Target: transcription-repair coupling factor, from Chitinophagaceae. MELKNSFVHHVYFWLKNPESKEDLQKLVEGLQVLSVVKEIKAFHIGKPAPTNREVIDSSYAVSWLNVFETEEDERIYQSHPLHLKFIADYSMLWQKVIVYDSLQF

Starting antibody Fv, heavy and light chains, each numbered sequentially: VH: QVQLQQSGAEVKKPGESLKISCKGSGYDFTTSNIGWVRQMPGKGLEWMGIISPKFGRTRYSPSFQGQVTISADKSISTAYMQWSSLKASDTAMYYCARFQIIVKLIDGEYTLKIEVIWGQGTMVTVSS VL: DIQMTQSPSTLSASVGDRVTITCRASQSIGIQLAWYQQKPGKAPKLLIYQASKLQSGVPSRFSGSESGTEFTLTISSLQPDDFATYYCQQFRIGPYTFGQGTKLEIK

Computed backbone of the complex, before any changes:
């Protein structure tokens, strides 16, 4: 099934303490709470897949994929109280994030 | 009642170490983060960093990374700021603060409130 | 990091005056901005959060507004108790940076 008329918001997290299973679990738990935001049409919380090619970057800890119906819905998500609380409470767990935002052709 | 009680004023010489404290009371210390703010004499407020007692993790403002150590001991509800070697430019008032975003679901709507509780400040003077 | 540029640095005014203090963010912070009042020797006091929401116990002569990345604190009729230094702070993304402050002095 093709994602039509969608805004894809995809975030990769690198943990400050990559060896900490506790920190990993807490970040995933925070994302599970964040996933209830109604503007999110679909989501995926993932870990690096066991694939290995030169073009594959598997150095991240968590992949947070979001599908929104519109760009406006993603803006509502960004200012949503649950999202703001997630950033405030959990951002000390990660060293960096990389975000890929995309529209359907 | 929620309070942050900071340790008393300090007069130090350059090169000395120092550890100042911020004790929380009247709430579960692990439910909120503690931020640290510097104010040099006659100057503005500067965000230094924040600690989560729940996660035991810190995040520093870039200009303070490596300059101070922020820590906490949740068994005694206390956060700390520590210098290994003080400089005259460390002369300032240091505040701790409990910064908390509270989200509630009321009548199908998420609402946001900010609570900020400040410590009274610790004056640190570093001079020859 | 998000820089907060506050103006003016110093403002002289009389009791009864309407004053305006501005703060500009170096990038979008939505409405995640707070205003504080600080008097000499005291910790800052929260006045406004989320750009325009008045903190409980703060007089209604204080108000906040925003347009894009520009934020404004307004005091509609100055009282003697209002002579202090004012700071904005952004809460969008850490580090939670402050503006450099505005000292409001009696004229």
């Amino acid at each position: 099934m093709e994602l039509k008329n969608s805004f894809v918001h995809h975030v990769y997290f690198w943990l400050k303490n990559p060896e900490s299973k506790e920190d990993l679990q807490k970040l995933v738990e925070g994302l599970q709470v964040l996933s209830v935001v109604k503007e999110i049409k679909a989501f995926h919380i993932g870990k690096p897949a066991p694939t290995n090619r030169e073009v594959i970057d598997s150095s991240y800890a968590v992949s947070w994929l979001n599908v929104f119906e519109t760009e406006e819905d993603e803006r509502i998500y960004q200012s949503h109280p649950l999202h703001l609380k997630f950033i405030a409470d959990y951002s000390m767990l990660w060293q960096k994030v990389i975000v890929y935002d995309s529209l359907q052709f | 009642q929620v309070q942050l009680q900071q340790s008393g004023a300090e007069v130090k010489k350059p090169g000395e170490s120092l550890k100042i404290s911020c004790k929380g009371s009247g709430y579960d210390f692990t439910t909120s983060n503690i931020g640290w703010v510097r104010q040099m004499p006659g100057k503005g407020l500067e965000w230094m960093g924040i600690i989560s007692p729940k996660f035991g993790r810190t995040r520093y403002s870039p200009s303070f990374q490596g300059q101070v150590t922020i820590s906490a001991d949740k068994s005694i509800s206390t956060a700390y700021m520590q210098w290994s070697s003080l400089k005259a430019s460390d002369t300032a008032m240091y505040y701790c603060a409990r910064f908390q975003i509270i989200v509630k679901l009321i009548d199908g709507e998420y609402t946001l409130k900010i609570e900020v509780i400040w410590g009274q400040g610790t004056m640190v003077t570093v001079s020859s | 990091d998000i820089q907060m540029t506050q103006s003016p640095s110093t403002l002289s005014a009389s009791v009864g005056d309407r004053v305006t203090i501005t703060c500009r963010a170096s990038q979008s912070i939505g409405i995640q901005l707070a205003w504080y009042q600080q008097k000499p020797g005291k910790a800052p006091k929260l006045l406004i959060y989320q750009a325009s929401k008045l903190q409980s116990g703060v007089p209604s002569r204080f108000s906040g507004s925003e347009s894009g990345t520009e934020f404004t604190l307004t005091i509609s009729s100055l009282q003697p108790d209002d002579f202090a230094t004012y700071y904005c702070q952004q809460f969008r993304i850490g580090p939670y940076t402050f503006g450099q402050g505005t000292k409001l002095e009696i004229k």

Every structure and every outcome described here is computed, by prediction of the complex and assessment of its interface; none is measured.

## Variant 1

Predicted binding verdict, heavy Arg59Tyr / light Tyr96Phe in the binder: much worsened. The starting design stays the reference. In it, the side chain of heavy Arg59, in CDR-H2, hydrogen-bonds to the backbone of the target's Ser91 and Trp94 and lies against Met92. Tyr59 instead hydrogen-bonds to the target's Asp23 and rests on Met92 and Leu93. Light residue 96, in CDR-L3, grazes the target's Ala88 before and after. The loss of arginine's backbone hydrogen bonds is a likely contributor, though the swaps are not separated.

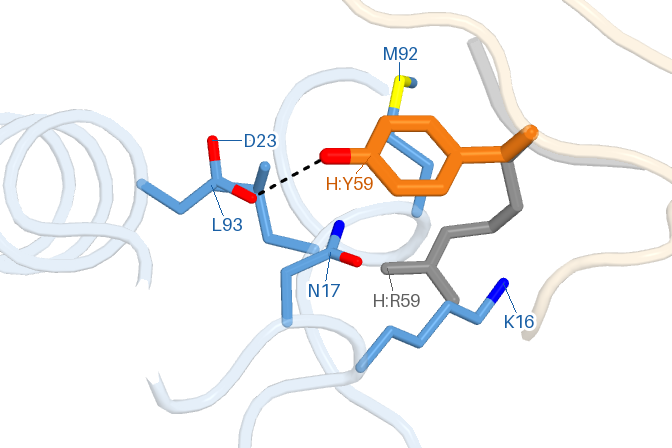
Close-up of heavy Arg59Tyr, with the old side chain in gray, the new one in orange, and the target's Lys16, Asn17, Asp23, Met92 and Leu93 in blue. Here and below, any dashes link polar atoms that lie close in one sampled model; the description keeps to bonds found in a majority of the models.

## Variant 2

Heavy Arg57Lys / light Arg92Tyr against the target: no clear effect predicted, and the reference is retained. Heavy Arg57, in CDR-H2, forms a salt bridge with the target's Asp23 and packs against Asn17 and Met92. Lys57 keeps the salt bridge and the Met92 contact but loses Asn17. In CDR-L3, light Arg92 gives up its hydrogen bond to the target's Gln78, and Tyr92 only grazes Gln78 and Ile87. Heavy Arg59 also comes near the target's Lys16, a like charge. The even result may reflect the positive charge kept opposite Asp23.

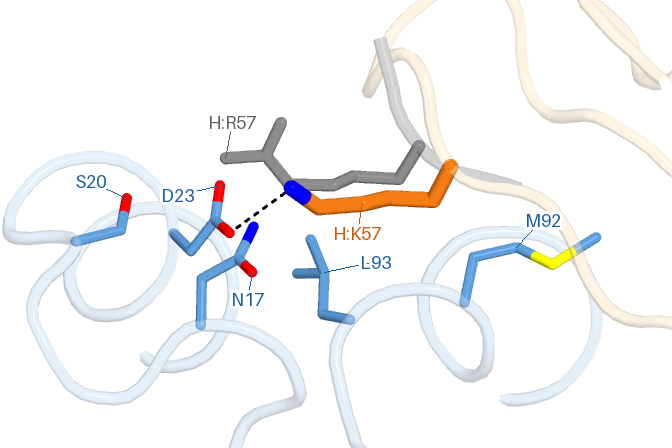
Close-up of heavy Arg57Lys, with the target's Asn17, Ser20, Asp23, Met92 and Leu93.

## Variant 3

In the heavy Val103Ile / heavy Tyr110His variant, the binder's hold on the target is predicted to be weaker, so the reference stands. Both residues belong to CDR-H3. Val103 lies against the target's Pro81 and Lys85, and Ile103 adds Leu82. Tyr110 covers His80, Pro81 and Leu82, and His110 touches the same three. Elsewhere, heavy Glu109 gains a salt bridge with the target's Lys38, while heavy Arg59 sits near Lys16. The contacts do not account for the loss; histidine's smaller, more polar ring may suit this greasy patch less well than tyrosine's.

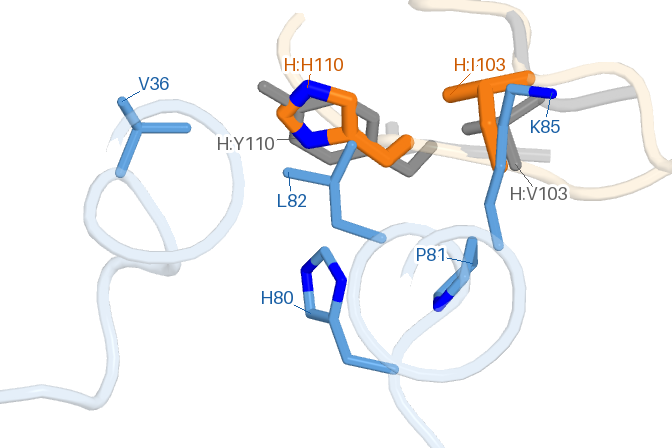
Close-up of heavy Tyr110His and heavy Val103Ile, with the target's Val36, His80, Pro81, Leu82 and Lys85.

## Variant 4

Relative to the reference, heavy Arg57Asp / heavy Thr111Leu is predicted to bind worse, and it is not carried forward. At heavy 57, the salt bridge with the target's Asp23 disappears. Asp57 hydrogen-bonds to Asn17 and still touches Met92, but now sits close to Asp23 with the same negative charge. Heavy Thr111, in CDR-H3, only brushes the target's Pro81, and Leu111 has no lasting contact. Charge repulsion at Asp23 is the likelier reason, although the second swap cannot be excluded.

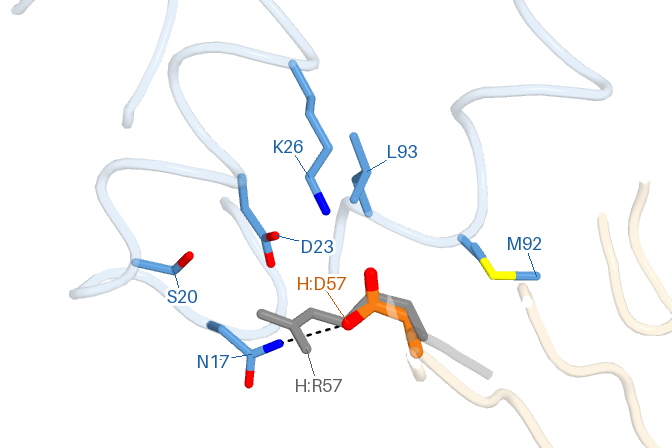
Close-up of heavy Arg57Asp, with the target's Asn17, Ser20, Asp23, Lys26, Met92 and Leu93.

## Variant 5

As a variant of the reference, heavy Ile101Tyr / heavy Tyr110Leu is predicted to be a much weaker binder of the target. The reference is unchanged. Its Ile101, in CDR-H3, makes a backbone hydrogen bond to the target's Lys85 and packs against Lys85 and Ala88, while Tyr110 covers His80, Pro81 and Leu82. With both residues replaced, the predicted placement of the binder is too uncertain for new contacts to be read. One possibility is that the bulkier Tyr101 fits poorly, but the pair leaves this open.

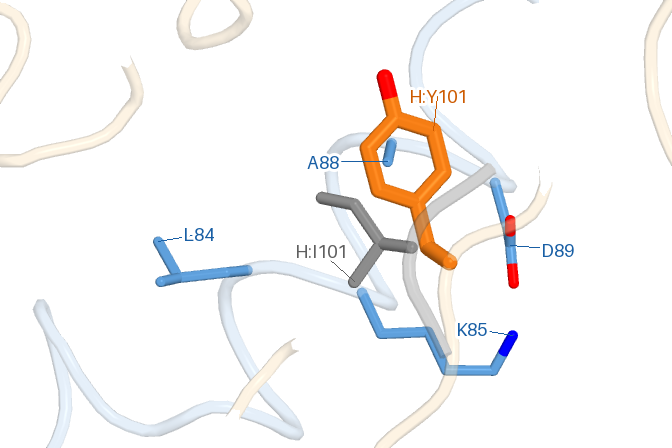
Close-up of heavy Ile101Tyr, with the target's Leu84, Lys85, Ala88 and Asp89.

## Variant 6

Predicted binding verdict, heavy Phe55Leu / light Tyr96Arg in the binder: improved. This variant becomes the reference. Phe55, in CDR-H2, packs against the target's Lys26, Tyr90, Met92 and Leu93, and the smaller Leu55 keeps all four contacts. Light Arg96, like Tyr96, merely skims Ala88. Nearby, heavy Lys54 gains a hydrogen bond to the target's Tyr90, while heavy Asn33 loses one to the backbone of Ala88 and the backbone of heavy Thr58 loses one to Lys16. Leucine evidently can fill this site, but the contacts do not show which swap brings the gain.

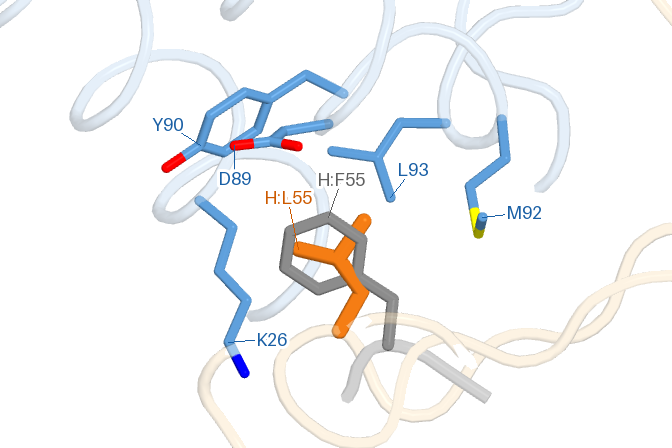
Close-up of heavy Phe55Leu, with the target's Lys26, Asp89, Tyr90, Met92 and Leu93.

## Variant 7

Heavy Leu55Asp against the target: unfavorable, by prediction. The reference keeps Leu55. This single swap tests the position alone. Asp55 forms a salt bridge with the target's Lys26, but the packing on Tyr90, Met92 and Leu93 is gone, and so is the hydrogen bond from heavy Lys54 to Tyr90. The new charge pair apparently does not repay the lost hydrophobic contact.

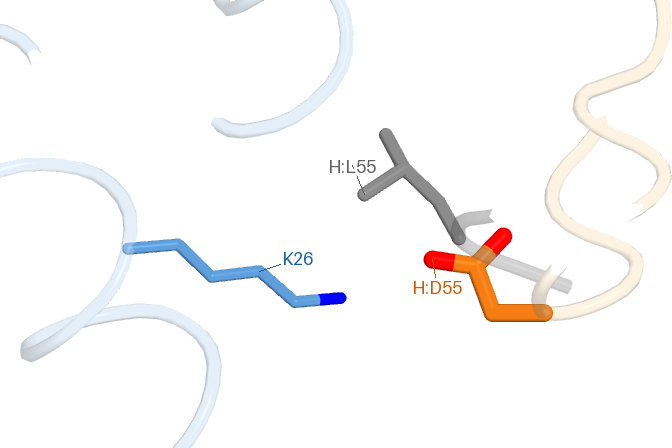
Close-up of heavy Leu55Asp, with the target's Lys26.

## Variant 8

In the heavy Leu55His / heavy Leu112Phe variant, the binder's hold on the target is predicted to be much weaker, and the reference remains. His55 touches only Lys26 of the four target residues that Leu55 covers. In CDR-H3, Phe112 rests on the target's Pro81 and Leu84, just as Leu112 does. Asn33 and Thr58 regain their hydrogen bonds to Ala88 and Lys16, but heavy Ser52 leaves Met92 and Lys54 loses Tyr90. Poorer hydrophobic cover from the polar histidine is a plausible cause; the added bulk of Phe112 may also matter.

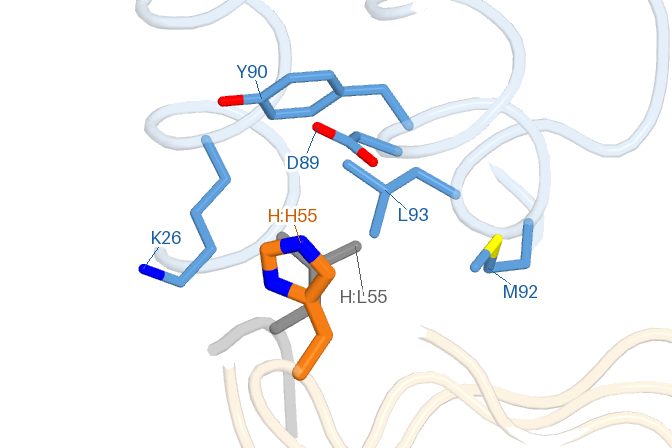
Close-up of heavy Leu55His, with the target's Lys26, Asp89, Tyr90, Met92 and Leu93.

## Variant 9

Relative to the reference, heavy Leu112Ala / light Gly94Leu is predicted to bind better, and it becomes the new reference. Ala112 keeps the target's Pro81 but gives up Leu84. In CDR-L3, Gly94 has no lasting contact, whereas Leu94 packs against Met92. Heavy Ile50 also reaches Met92, heavy Ile101 reaches Leu84, and light Ile31 reaches Ser79. In exchange, Lys54 and Leu55 lose their contacts with Tyr90, and Arg57 loses Met92. The added hydrophobic contact from Leu94 is a reasonable explanation, but the two swaps are not separated.

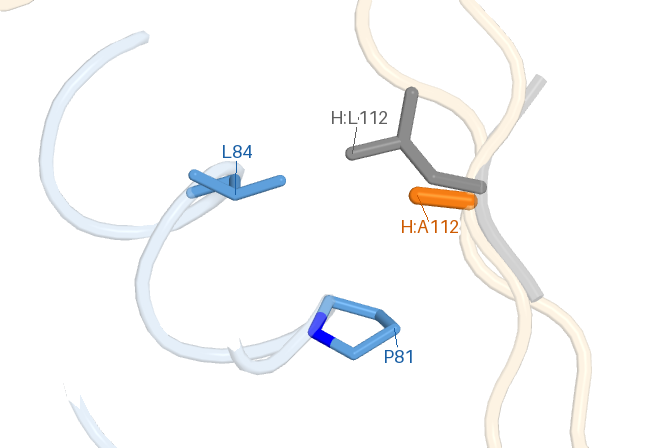
Close-up of heavy Leu112Ala, with the target's Pro81 and Leu84.

## Variant 10

As a variant of the reference, heavy Glu109His / heavy Tyr110Asp is predicted to be a weaker binder of the target, and it is set aside. Residue 109 has no lasting contact in either form. Asp110 hydrogen-bonds to the target's His80 and still touches His80 and Pro81, but loses Leu82, which heavy Leu105 now contacts instead. Replacing a large aromatic ring with a small charged group probably leaves this hydrophobic patch less well covered.

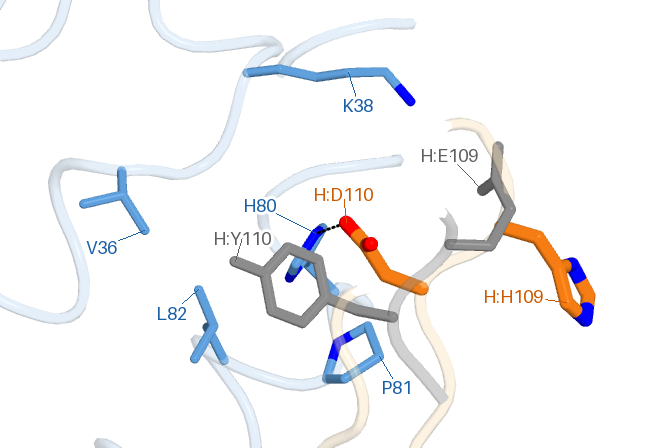
Close-up of heavy Tyr110Asp and heavy Glu109His, with the target's Val36, Lys38, His80, Pro81 and Leu82.

## Variant 11

Predicted binding verdict, heavy Ser52Asp / heavy Ile101Glu in the binder: much worsened. The reference holds. Its Ser52, in CDR-H2, sits on the target's Met92; its Ile101 packs on Leu84, Lys85 and Ala88 and makes a backbone hydrogen bond to Lys85. The variant's position on the target is not predicted reliably, so its contacts explain nothing. Both swaps put a negative charge where an uncharged side chain had been, and either could be at fault.

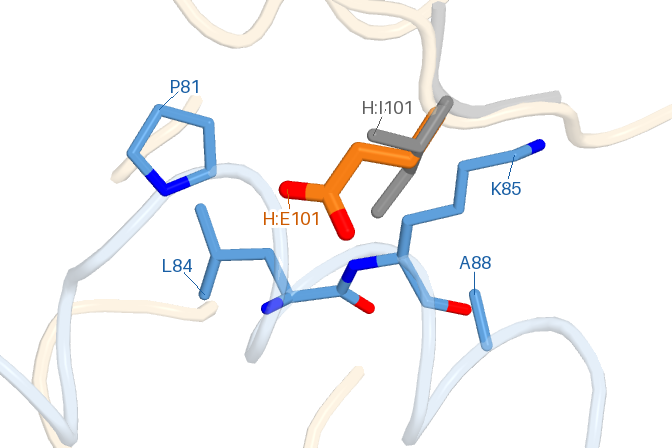
Close-up of heavy Ile101Glu, laid onto the earlier design's pose, with the target's Pro81, Leu84, Lys85 and Ala88.

## Variant 12

Heavy Val103Ser / heavy Tyr110Met against the target: strongly unfavorable, by prediction, and the reference is kept. Val103 packs on the target's Pro81 and Lys85, while the smaller, polar Ser103 only grazes Pro81, Leu82 and Lys85. Met110 stays on His80 and Pro81 but loses Leu82. Lys54 and Leu55 regain contact with Tyr90, evidently without compensating. Thinner hydrophobic cover at both positions fits the result.

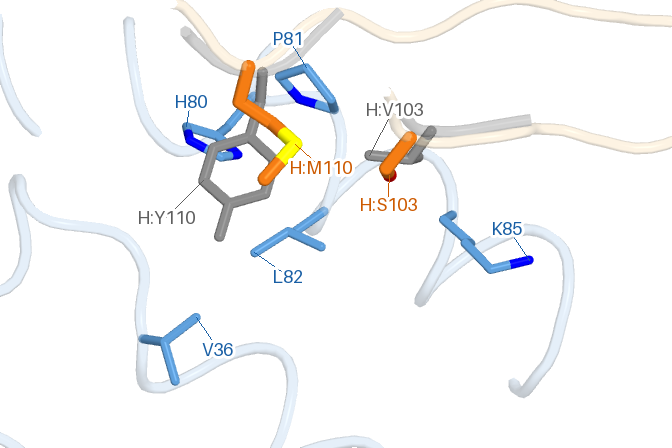
Close-up of heavy Tyr110Met and heavy Val103Ser, with the target's Val36, His80, Pro81, Leu82 and Lys85.

## Variant 13

In the light Gly30Tyr variant, the binder's hold on the target is predicted to be stronger, and this variant becomes the reference. Gly30, in CDR-L1, has no lasting contact with the target. Tyr30 packs against Gln78, while the backbone of heavy Leu55 loses a hydrogen bond to Lys26. As the only swap, it carries the gain itself, probably because a large side chain now covers surface that glycine leaves bare.

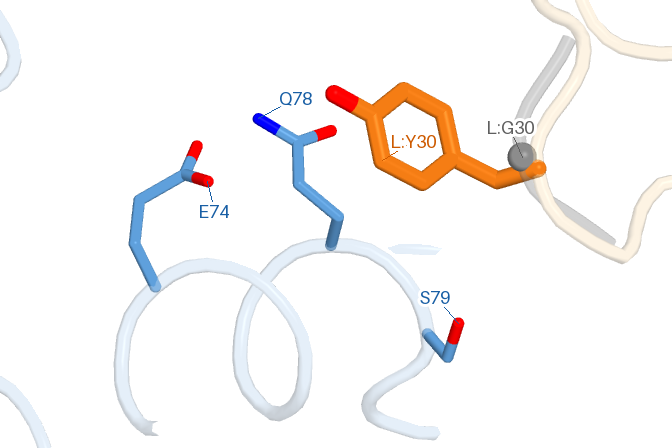
Close-up of light Gly30Tyr, with the target's Glu74, Gln78 and Ser79.

## Variant 14

Relative to the reference, heavy Ile101Val / light Leu94Arg is predicted to bind worse, so neither swap is kept. Val101 preserves every contact of Ile101, including the backbone hydrogen bond to the target's Lys85. Light Arg94 hydrogen-bonds to Ser91, including its backbone, and packs on Ser91 and Met92. However, light Ile31 leaves Leu84, and light Arg96 loses its hydrogen bond to the backbone of Ala88. These losses around the light chain may outweigh the new polar contacts.

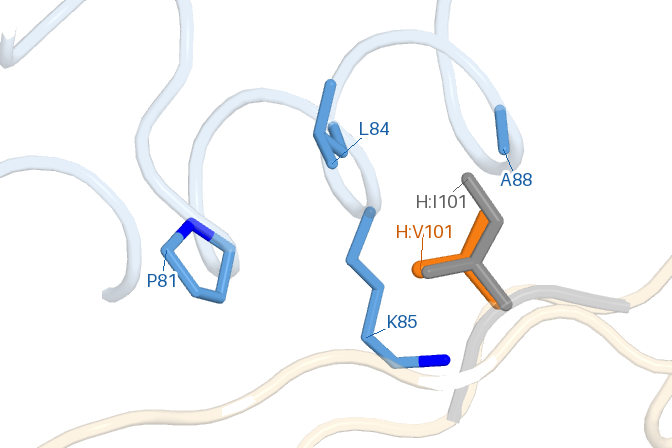
Close-up of heavy Ile101Val, with the target's Pro81, Leu84, Lys85 and Ala88.

## Variant 15

As a variant of the reference, heavy Ile101Trp / heavy Tyr110Leu is predicted to be a weaker binder of the target, and the reference stays. Trp101 retains the contacts with the target's Leu84, Lys85 and Ala88 and the backbone hydrogen bond to Lys85. Leu110 keeps Pro81 and Leu82 but loses His80. The smaller, non-aromatic leucine may cover less of the patch, though tryptophan's bulk could also contribute.

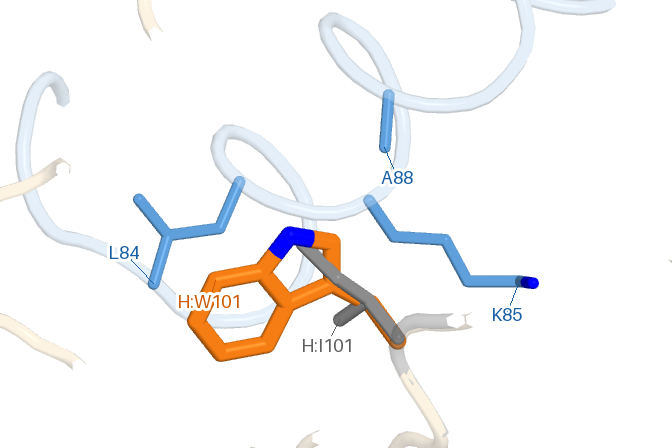
Close-up of heavy Ile101Trp, with the target's Leu84, Lys85 and Ala88.

## Variant 16

Predicted binding verdict, heavy Lys54Arg / heavy Leu55Ser in the binder: steady. The reference is not replaced. Lys54 only skims the target's Lys26 and Tyr90, and Arg54 makes no lasting contact. Ser55 grazes Lys26, giving up the packing of Leu55 on Lys26, Met92 and Leu93, and heavy Ile50 also leaves Met92. Arg59 gains a hydrogen bond to the backbone of Ser91, which may offset part of this. The contacts alone would suggest a loss, so the even result remains partly unexplained.

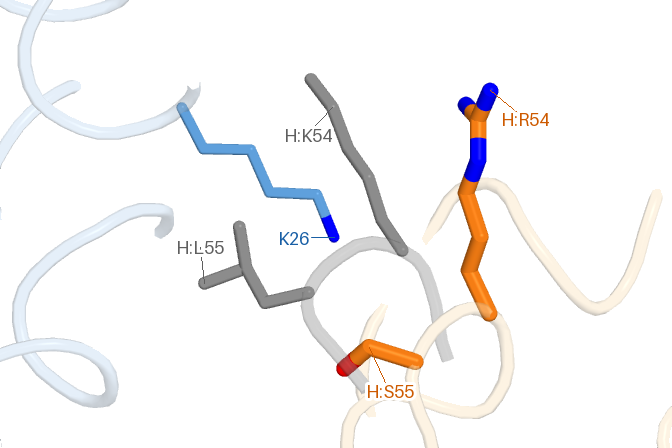
Close-up of heavy Leu55Ser and heavy Lys54Arg, with the target's Lys26.

## Variant 17

Heavy Ile101Glu / light Leu94Phe against the target: unfavorable, by prediction, and the reference is unchanged. Glu101 retains the listed contacts of Ile101 with the target's Leu84, Lys85 and Ala88. Light Phe94 stays on Met92 and adds Ser91. Heavy Ile50 loses Met92, and light Arg96 loses its hydrogen bond to the backbone of Ala88. A charged side chain in a largely hydrophobic contact is one plausible cost, but the pair does not isolate it.

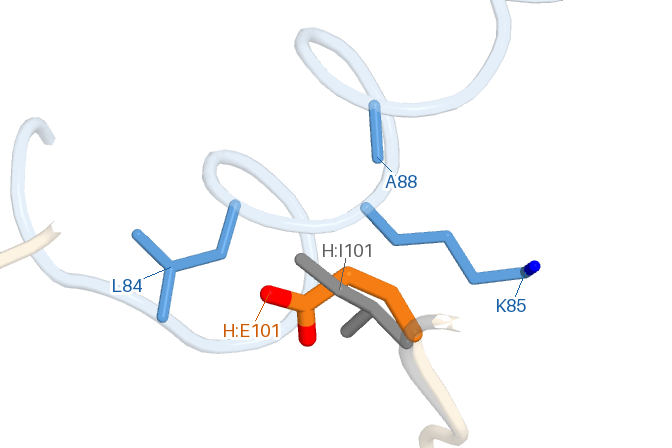
Close-up of heavy Ile101Glu, with the target's Leu84, Lys85 and Ala88.

## Overall best and what the target favors

The best design overall is the reference set by light Gly30Tyr. It also carries heavy Phe55Leu and Leu112Ala and light Tyr96Arg and Gly94Leu, and it is predicted to bind far better than the start.

Final design, heavy and light chains: VH: QVQLQQSGAEVKKPGESLKISCKGSGYDFTTSNIGWVRQMPGKGLEWMGIISPKLGRTRYSPSFQGQVTISADKSISTAYMQWSSLKASDTAMYYCARFQIIVKLIDGEYTAKIEVIWGQGTMVTVSS VL: DIQMTQSPSTLSASVGDRVTITCRASQSIYIQLAWYQQKPGKAPKLLIYQASKLQSGVPSRFSGSESGTEFTLTISSLQPDDFATYYCQQFRILPRTFGQGTKLEIK

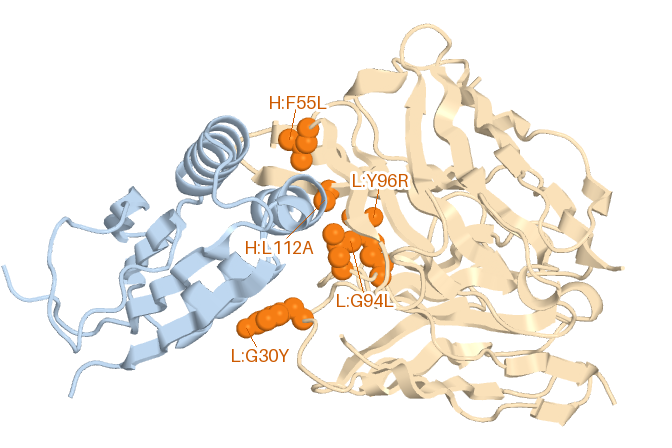
The whole final complex, with the target in pale blue, the binder in pale orange, and the side chains that differ from the start as orange spheres.

The predictions favor a mostly hydrophobic CDR-H3 against the target's stretch from His80 to Ala88. Heavy Tyr110 is best left as tyrosine: histidine, leucine, aspartate and methionine all appear in weaker variants, though always beside another swap. Heavy Ile101 looks similarly hard to replace, even by valine, with the same caveat. Heavy Val103 is best kept hydrophobic, and a small residue is acceptable at heavy 112, where alanine is part of an improvement.

In CDR-H2, the predictions favor a positive charge at heavy 57, facing the target's Asp23, and arginine at heavy 59, near Met92. Heavy 55 suits leucine; aspartate there is unfavorable on its own, while serine is tolerated alongside Lys54Arg.

On the light chain, tyrosine at 30, against Gln78, has the clearest support because it was tested alone. Leucine at 94, on Met92, and arginine at 96, near Ala88, both belong to improved designs, but their separate contributions are unknown. What to avoid, above all, is negative charge beside Asp23 and polar or charged replacements where the binder covers the target's hydrophobic surface.